Interviewer: What is the target?

Designer: An MbtH-like domain-containing protein from Actinomycetes. The site spans a short strand, neighbouring loops and helices, mixing tryptophans and other hydrophobic residues with charged ones.

Interviewer: The target sequence is: MATNPFEDENGSYLVLVNAEGQHSLWPSFVEVPAGWERAFGEDTRQACLDYVEQNWTDMRPKSLIEAMDAQHTGA

The starting 92-residue minibinder is: MELKIVNLKTDEDGITTVEVEYDGIKFHVYYIKELDILQAFAYDDNGDGIHMIFKVDGKKVEQVLAKTSASGLITEETVKEVMEEVLEILNQ

Backbone model:
Amino acid sequence: MATNPFEDENGSYLVLVNAEGQHSLWPSFVEVPAGWERAFGEDTRQACLDYVEQNWTDMRPKSLIEAMDAQHTGA
Amino acid sequence: MELKIVNLKTDEDGITTVEVEYDGIKFHVYYIKELDILQAFAYDDNGDGIHMIFKVDGKKVEQVLAKTSASGLITEETVKEVMEEVLEILNQ
């Protein structure tokens, strides 16, 4: 029914990461956009999702983390 | 509830990147029109975050994937509503 490549349970995927540490599932045949790099893959959809869950645990962008740390050392 | 487009550009790959602010939440949005995909990375100044991928179906979006931060203060409903508004803007 739905044939979208982001929903294909049998497709091949990458995990992309940007400079802010944000992660995204990405179908392996789609061109990687500027500002993103392959961090994992090519692998199954579930393997890529597992990678994201294991490696992107603090979802704050890096720039926000740095700004919050710089504002105050004694929260 | 004012949605503000902060930045918008489309590259030659057909991916439209949109930066949006709504109700104190910042969004980095990627619209991949040829695949009918909208991606959102949303966060606020409190350190809450959410990532969602939506399939576009006409004027509506359907959730494909969601990953929320432990606090969960930014809701999936809010992200969906913002993405539908962004979609309407991008298709005009």

How much is known about their interaction?

Designer: Every structure and outcome here is computed, so effects on binding are informed guesses rather than measurements.

Interviewer: Each step modifies the incumbent, the best design so far. Take I15V, I32V and L65H. Binder Ile15 touches target Trp26 and Pro33, Ile32 touches Trp26, and Leu65 meets Leu25 and Leu49.

Designer: Predicted affinity is lower, so the start remains the incumbent. Val15 loses steady contact, Val32 keeps target Trp26, and His65 retains only Leu49. Shorter or more polar side chains probably cover these hydrophobic patches less well.

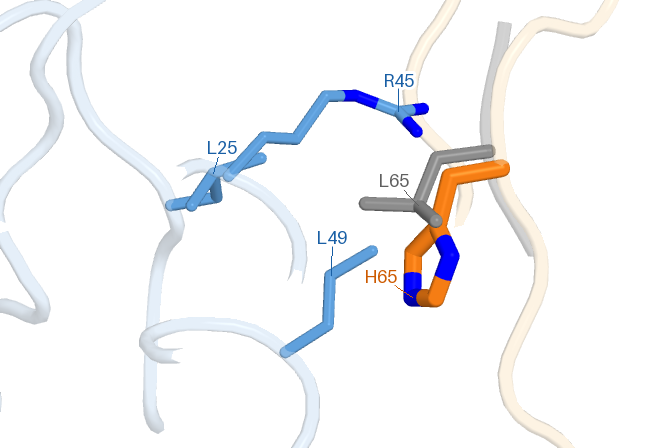
L65H near target Leu25, Arg45 and Leu49, with the old side chain gray, the new one orange and target residues blue. In every panel, a dashed line is a polar contact in that particular model; the text follows the consensus of the predictions, so the two can differ.

Interviewer: What about Y43M, H51F, V64A and K67R? Binder Tyr43, His51 and Val64 touch target Pro61, Trp56 and Glu7 respectively. Lys67 lies against Val52 and Met59, forms a salt bridge with Glu53 and hydrogen-bonds to Trp56's backbone.

Designer: This scores far below the incumbent. No reliable bound arrangement emerges, and with four contacting residues changed together, the cause stays open.

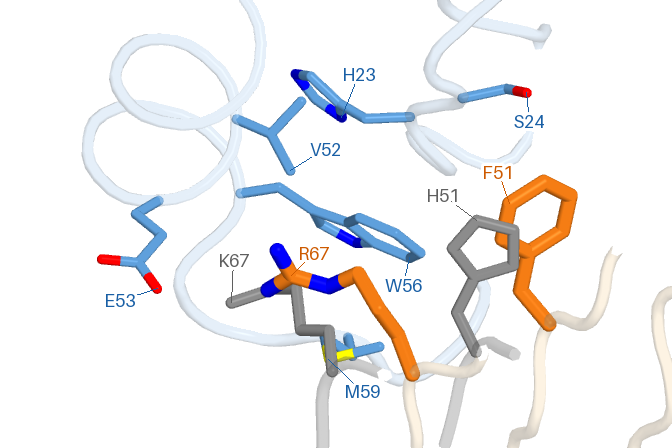
K67R and H51F near target Glu53, Trp56 and Met59.

Interviewer: Consider D36E, I37K and L65Q. Binder Asp36 grazes target Asn4, Ile37 rests on Asn4 and Phe6, and Leu65 covers Leu25 and Leu49.

Designer: It is expected to be a much weaker binder, and its placement is uncertain. A charge beside target Phe6 and an amide beside the leucines may both be costly.

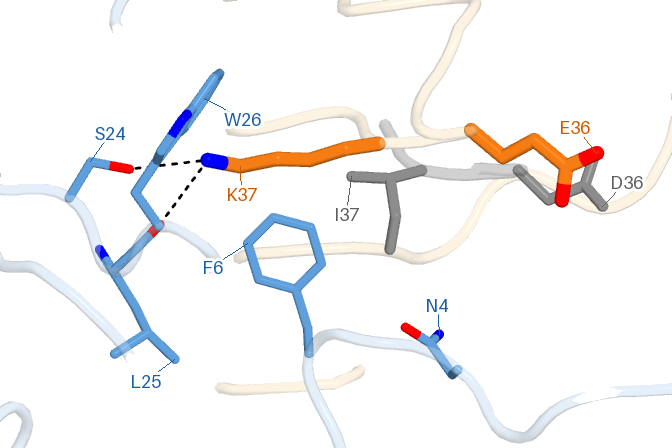
I37K and D36E near target Asn4 and Phe6.

Interviewer: And H28Y, L35I and D36Q? Binder His28 and Asp36 brush target Gln22 and Asn4 respectively. Leu35, in a loop, touches Val30 and makes a backbone hydrogen bond with Asn4.

Designer: Predicted affinity is much lower. Ile35 trades both contacts for target Pro5, Gln36 has no steady partner, and Tyr28 stays marginal. Binder Lys55 also loses its salt bridge to target Glu7, suggesting this edge of the interface shifts.

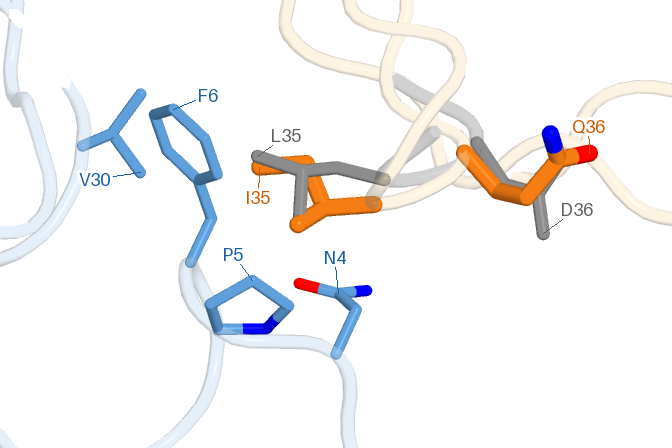
L35I and D36Q near target Asn4, Pro5 and Val30.

Interviewer: Next are L35M, G47L and H51K. Binder Leu35 holds target Asn4 and Val30, Gly47 skims Arg60 and Leu64, and His51 leans on Trp56.

Designer: The variant scores far below the incumbent and cannot be placed with confidence. Lysine may be a poor replacement for a ring against tryptophan, but no substitution is isolated.

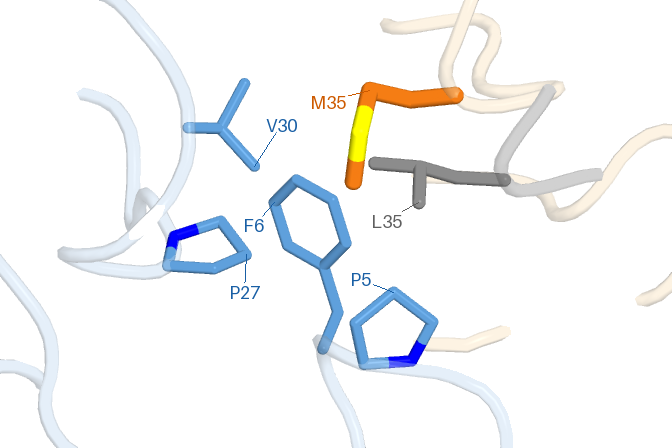
L35M near target Pro5, Phe6 and Val30.

Interviewer: How about Q39A, Y43L, G47K and S69P? Binder Gln39 hydrogen-bonds to target Ser24, Tyr43 touches Pro61, Gly47 skims Arg60 and Leu64, and Ser69 meets Met59.

Designer: A much weaker binder is expected, again without a dependable pose. Alanine cannot make that side-chain hydrogen bond, and proline may disturb its strand.

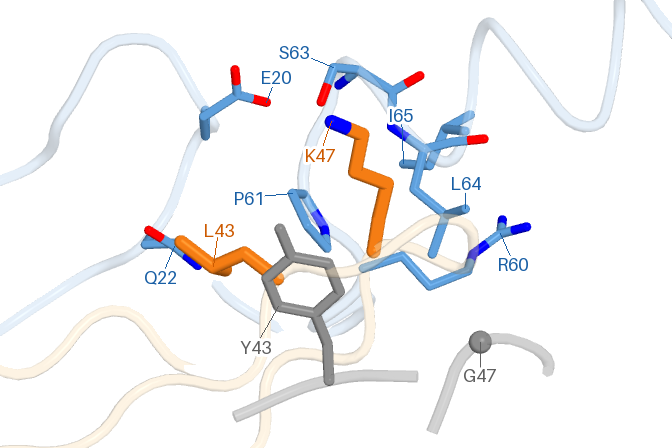
G47K and Y43L, overlaid on the earlier design's pose, near target Arg60, Pro61 and Leu64.

Interviewer: Take D45S, G49T, L65E and E88K. Binder Asp45 and Glu88 have no steady target contact, Gly49 grazes target Met59, and Leu65 covers Leu25 and Leu49.

Designer: Predicted affinity is higher, and this becomes the incumbent. Glu65 keeps target Leu49 and forms a salt bridge with Arg45, while Thr49 rests on Met59 and Arg60. Ser45 brushes target Leu64 and Met68, Lys88 stays clear, and binder Tyr43 gains Leu64. The charge pair, which histidine and glutamine at 65 cannot offer, plausibly helps, as may the added packing.

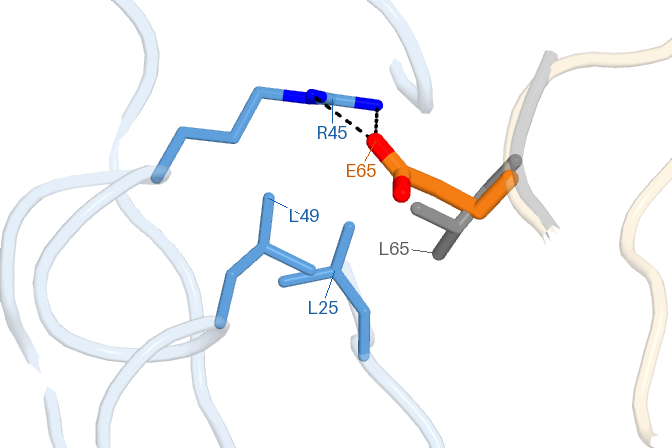
L65E near target Leu25, Arg45 and Leu49.

Interviewer: What of I37V, F41Y and N46Y? Binder Ile37 touches target Asn4 and Phe6, Phe41 sits among Gln22, His23, Trp36 and Trp56, and Asn46 brushes Met68.

Designer: It scores above the incumbent and replaces it. Tyr41 keeps all those neighbours and hydrogen-bonds to target His23's backbone, so its hydroxyl likely adds an anchor without sacrificing the ring. Val37 keeps only Phe6, Tyr46 remains peripheral, and binder Asp36 gains a backbone hydrogen bond with target Asn4.

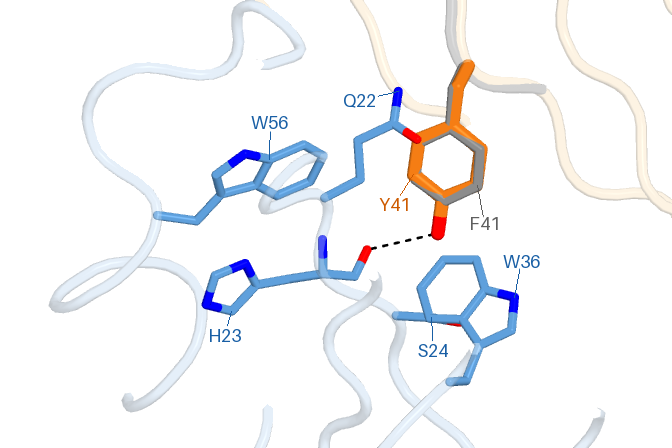
F41Y near target Gln22, His23, Trp36 and Trp56.

Interviewer: Then D36E, V37A and Y41Q? Binder Asp36 bonds to target Asn4, Val37 touches Phe6, and Tyr41 lies by both Trp36 and Trp56 while bonding to His23.

Designer: Predicted affinity is far lower. Glu36 and Ala37 keep their partners. Gln41 preserves the hydrogen bond but loses packing against target His23 and Trp56, which suggests the bond cannot make up for the ring.

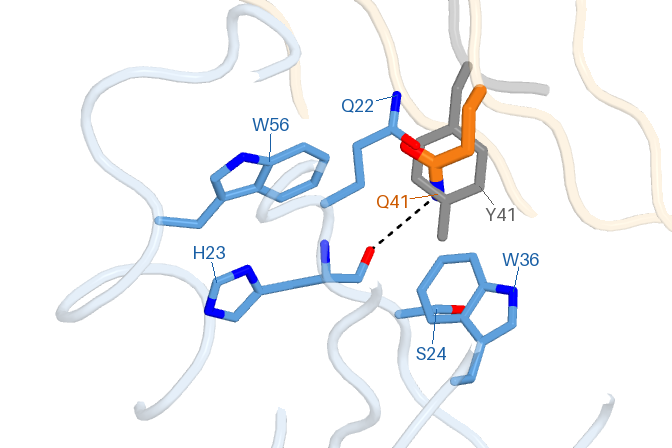
Y41Q near target His23, Trp36 and Trp56.

Interviewer: Consider D13N, T68S and S69Q. Binder Asp13 sits near the like charge of target Glu31, while Thr68 and Ser69 now only graze Met59.

Designer: This is expected to be a stronger binder, and all three substitutions carry forward. Asn13 rests against target Glu31, presumably relieving repulsion. Gln69 reaches Asp58 and hydrogen-bonds to the backbones of Thr57 and Met59, a good use of a long amide beside a loop. Ser68 stays marginal, and binder Lys67 gives up its hydrogen bond to target Trp56.

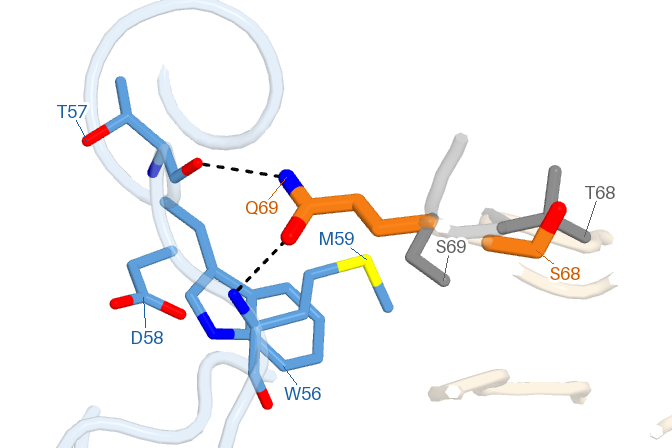
S69Q and T68S near target Thr57, Asp58 and Met59.

Interviewer: And L35P, D44P and K55E? Binder Leu35 bonds to target Asn4 and touches Pro5 and Val30, Asp44 brushes Leu64, and Lys55 touches Asn4 and pairs with Glu7.

Designer: That scores far below the incumbent, with no trustworthy pose. Glu55 would face a like charge in target Glu7, and either proline could distort the backbone.

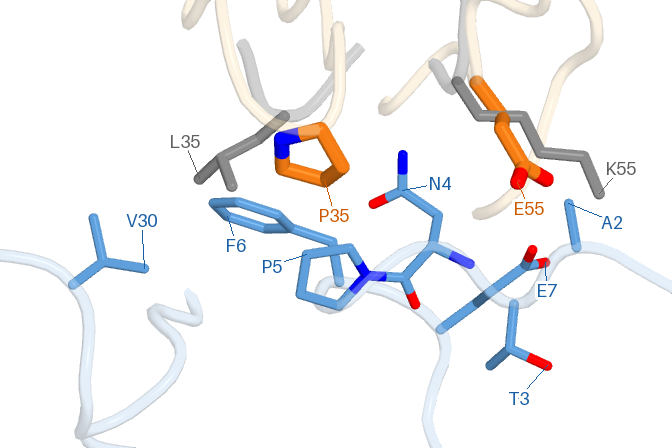
L35P and K55E, overlaid on the earlier design's pose, near target Asn4, Glu7 and Val30.

Interviewer: What about Y30F, I32L, S45G and I50F? Binder Tyr30 touches target Trp36, and Ile32 touches Phe6 and Trp26. Ser45 skims Leu64 and Met68, and Ile50 skims Met59.

Designer: Predicted affinity is much lower. Yet all four positions keep the same partners, so the contacts leave this unexplained.

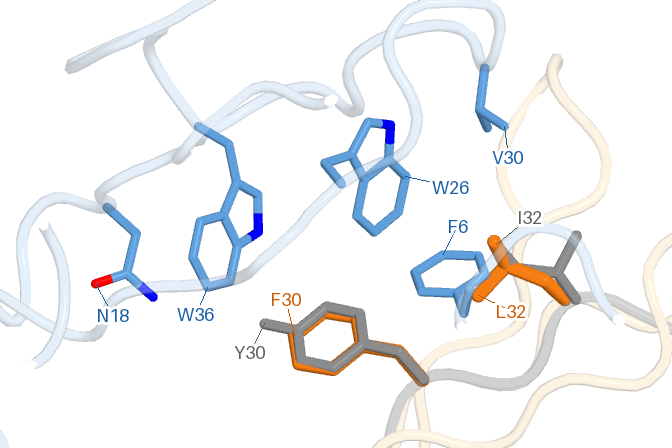
I32L and Y30F near target Phe6, Trp26 and Trp36.

Interviewer: Take L35I, Y43I and G47R. Binder Leu35 meets target Asn4, Pro5 and Val30, Tyr43 spans Pro61 and Leu64, and Gly47 grazes Arg60, Leu64 and Met68.

Designer: A far weaker binder is expected. Ile35 adds target Phe6 and Arg47 settles on Leu64 and Met68, but Ile43 loses Pro61 and binder Tyr41 loses packing against His23. The new contacts may not offset poorer seating of the aromatic positions.

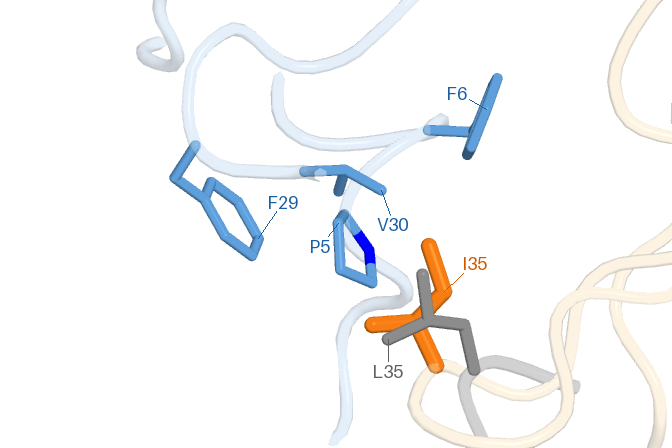
L35I near target Pro5, Phe6 and Val30.

Interviewer: How do Y46E, K55H and Q69R fare? Binder Tyr46 brushes target Met68, Lys55 pairs with Glu7, and Gln69 bonds to the Thr57 and Met59 backbones.

Designer: They score far below the incumbent. Glu46 remains peripheral, His55 loses the salt bridge, and Arg69 keeps its hydrogen bond to target Thr57 but not Met59. Binder Glu65 also loses packing against target Arg45 and Leu49. Several anchors seem to loosen together.

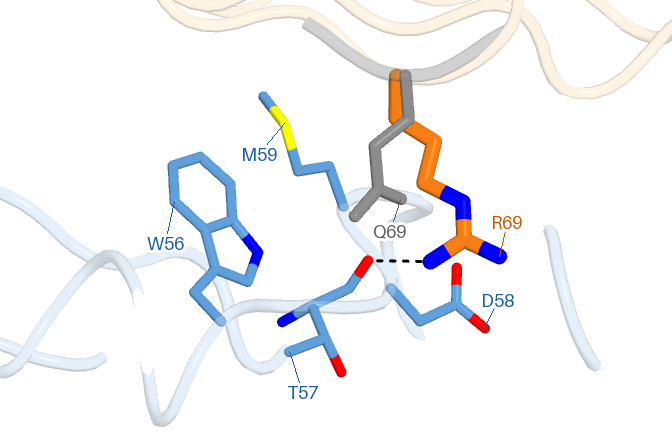
Q69R near target Thr57, Asp58 and Met59.

Interviewer: And Y41L, I50T and S68D? Binder Tyr41 touches target Gln22, His23, Trp36 and Trp56, while Ile50 and Ser68 graze Met59.

Designer: Predicted affinity is far lower. Leu41 keeps the tryptophans but loses target Gln22 and His23, hydrogen bond included. Thr50 and Asp68 stay marginal, though binder Lys55 and Gln69 each lose a contact. As with glutamine, leucine probably supplies only part of what tyrosine offers.

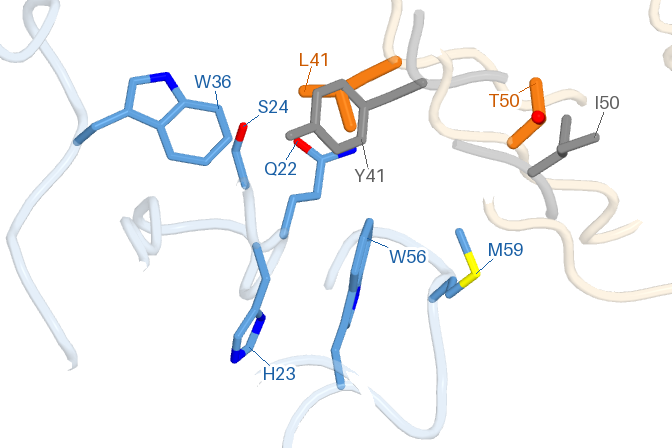
Y41L and I50T near target His23, Trp36, Trp56 and Met59.

Interviewer: Consider Y43L, E65W and S68F. Binder Tyr43 spans target Pro61 and Leu64, Glu65 touches Leu49 and pairs with Arg45, and Ser68 skims Met59.

Designer: It is expected to be a weaker binder. Leu43 keeps only target Pro61, Phe68 stays peripheral, and Trp65 lies on Leu49 and Val52. That hydrophobic contact may not repay the lost salt bridge.

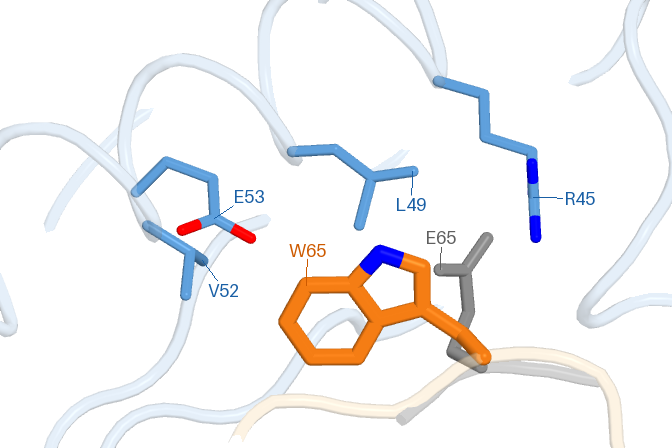
E65W near target Arg45, Leu49 and Val52.

Interviewer: What about I32H, V37I and E65Y? Binder Ile32 touches target Phe6 and Trp26, Val37 touches Phe6, and Glu65 meets Arg45 and Leu49.

Designer: This scores below the incumbent. His32 loses target Phe6. Ile37 regains Asn4, while binder Asp36 loses its bond there. Tyr65 keeps Leu49 and hydrogen-bonds to Glu53, but giving up Arg45 may again be costly.

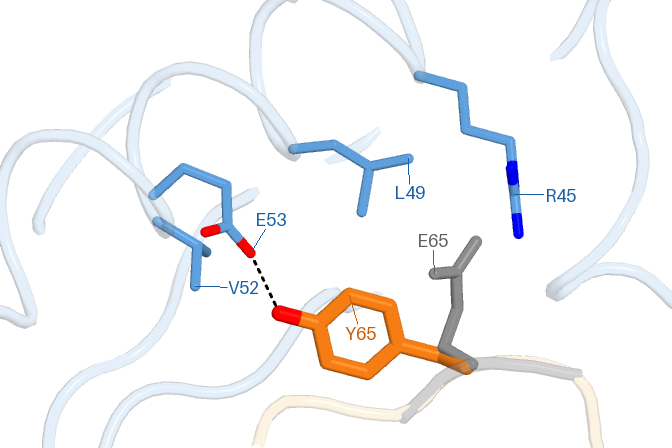
E65Y near target Arg45, Leu49 and Glu53.

Interviewer: Which design is best overall?

Designer: The one carrying D13N, I37V, F41Y, D45S, N46Y, G49T, L65E, T68S, S69Q and E88K. It scores far above the start, with a confidently predicted interface.

Its sequence is: MELKIVNLKTDENGITTVEVEYDGIKFHVYYIKELDVLQAYAYDSYGDTIHMIFKVDGKKVEQVEAKSQASGLITEETVKEVMEEVLKILNQ

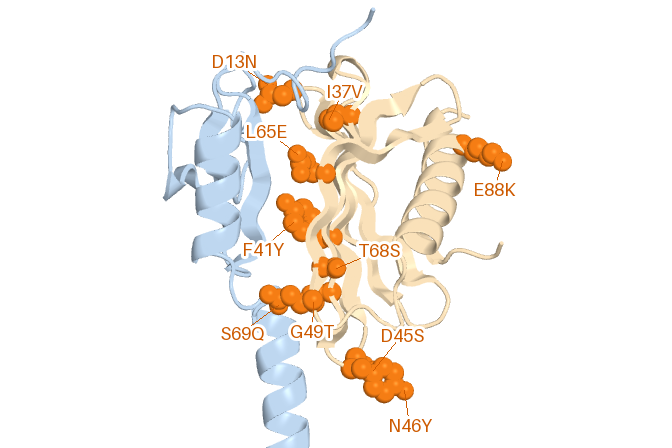
The final complex, with the target pale blue, the binder pale orange and side chains differing from the start as orange spheres.

Interviewer: What does this target want from a binder?

Designer: Substitutions came in groups, so individual credit is inferred. The predictions favor tyrosine at binder position 41, between target Trp36 and Trp56 and bonded to His23, supported by the rings of binder Tyr30, Tyr43 and His51. Binder Ile15, Ile32, Leu35 and Val37 supply aliphatic cover for the patch around target Phe6, Trp26 and Val30.

They also favor three charge pairs: binder Lys55 with target Glu7, Glu65 with Arg45, and Lys67 with Glu53. Neutral side chains complete the interface, with binder Asn13 beside target Glu31, Gln39 bonding to Ser24, and Thr49 and Gln69 holding the loop around Met59.

They argue against placing like charges together, removing the rings at 41 and 43, putting polar residues at 32 or 37, and introducing prolines along the binding face. Even a conservative swap at Leu35 appears only in designs with much lower predicted affinity.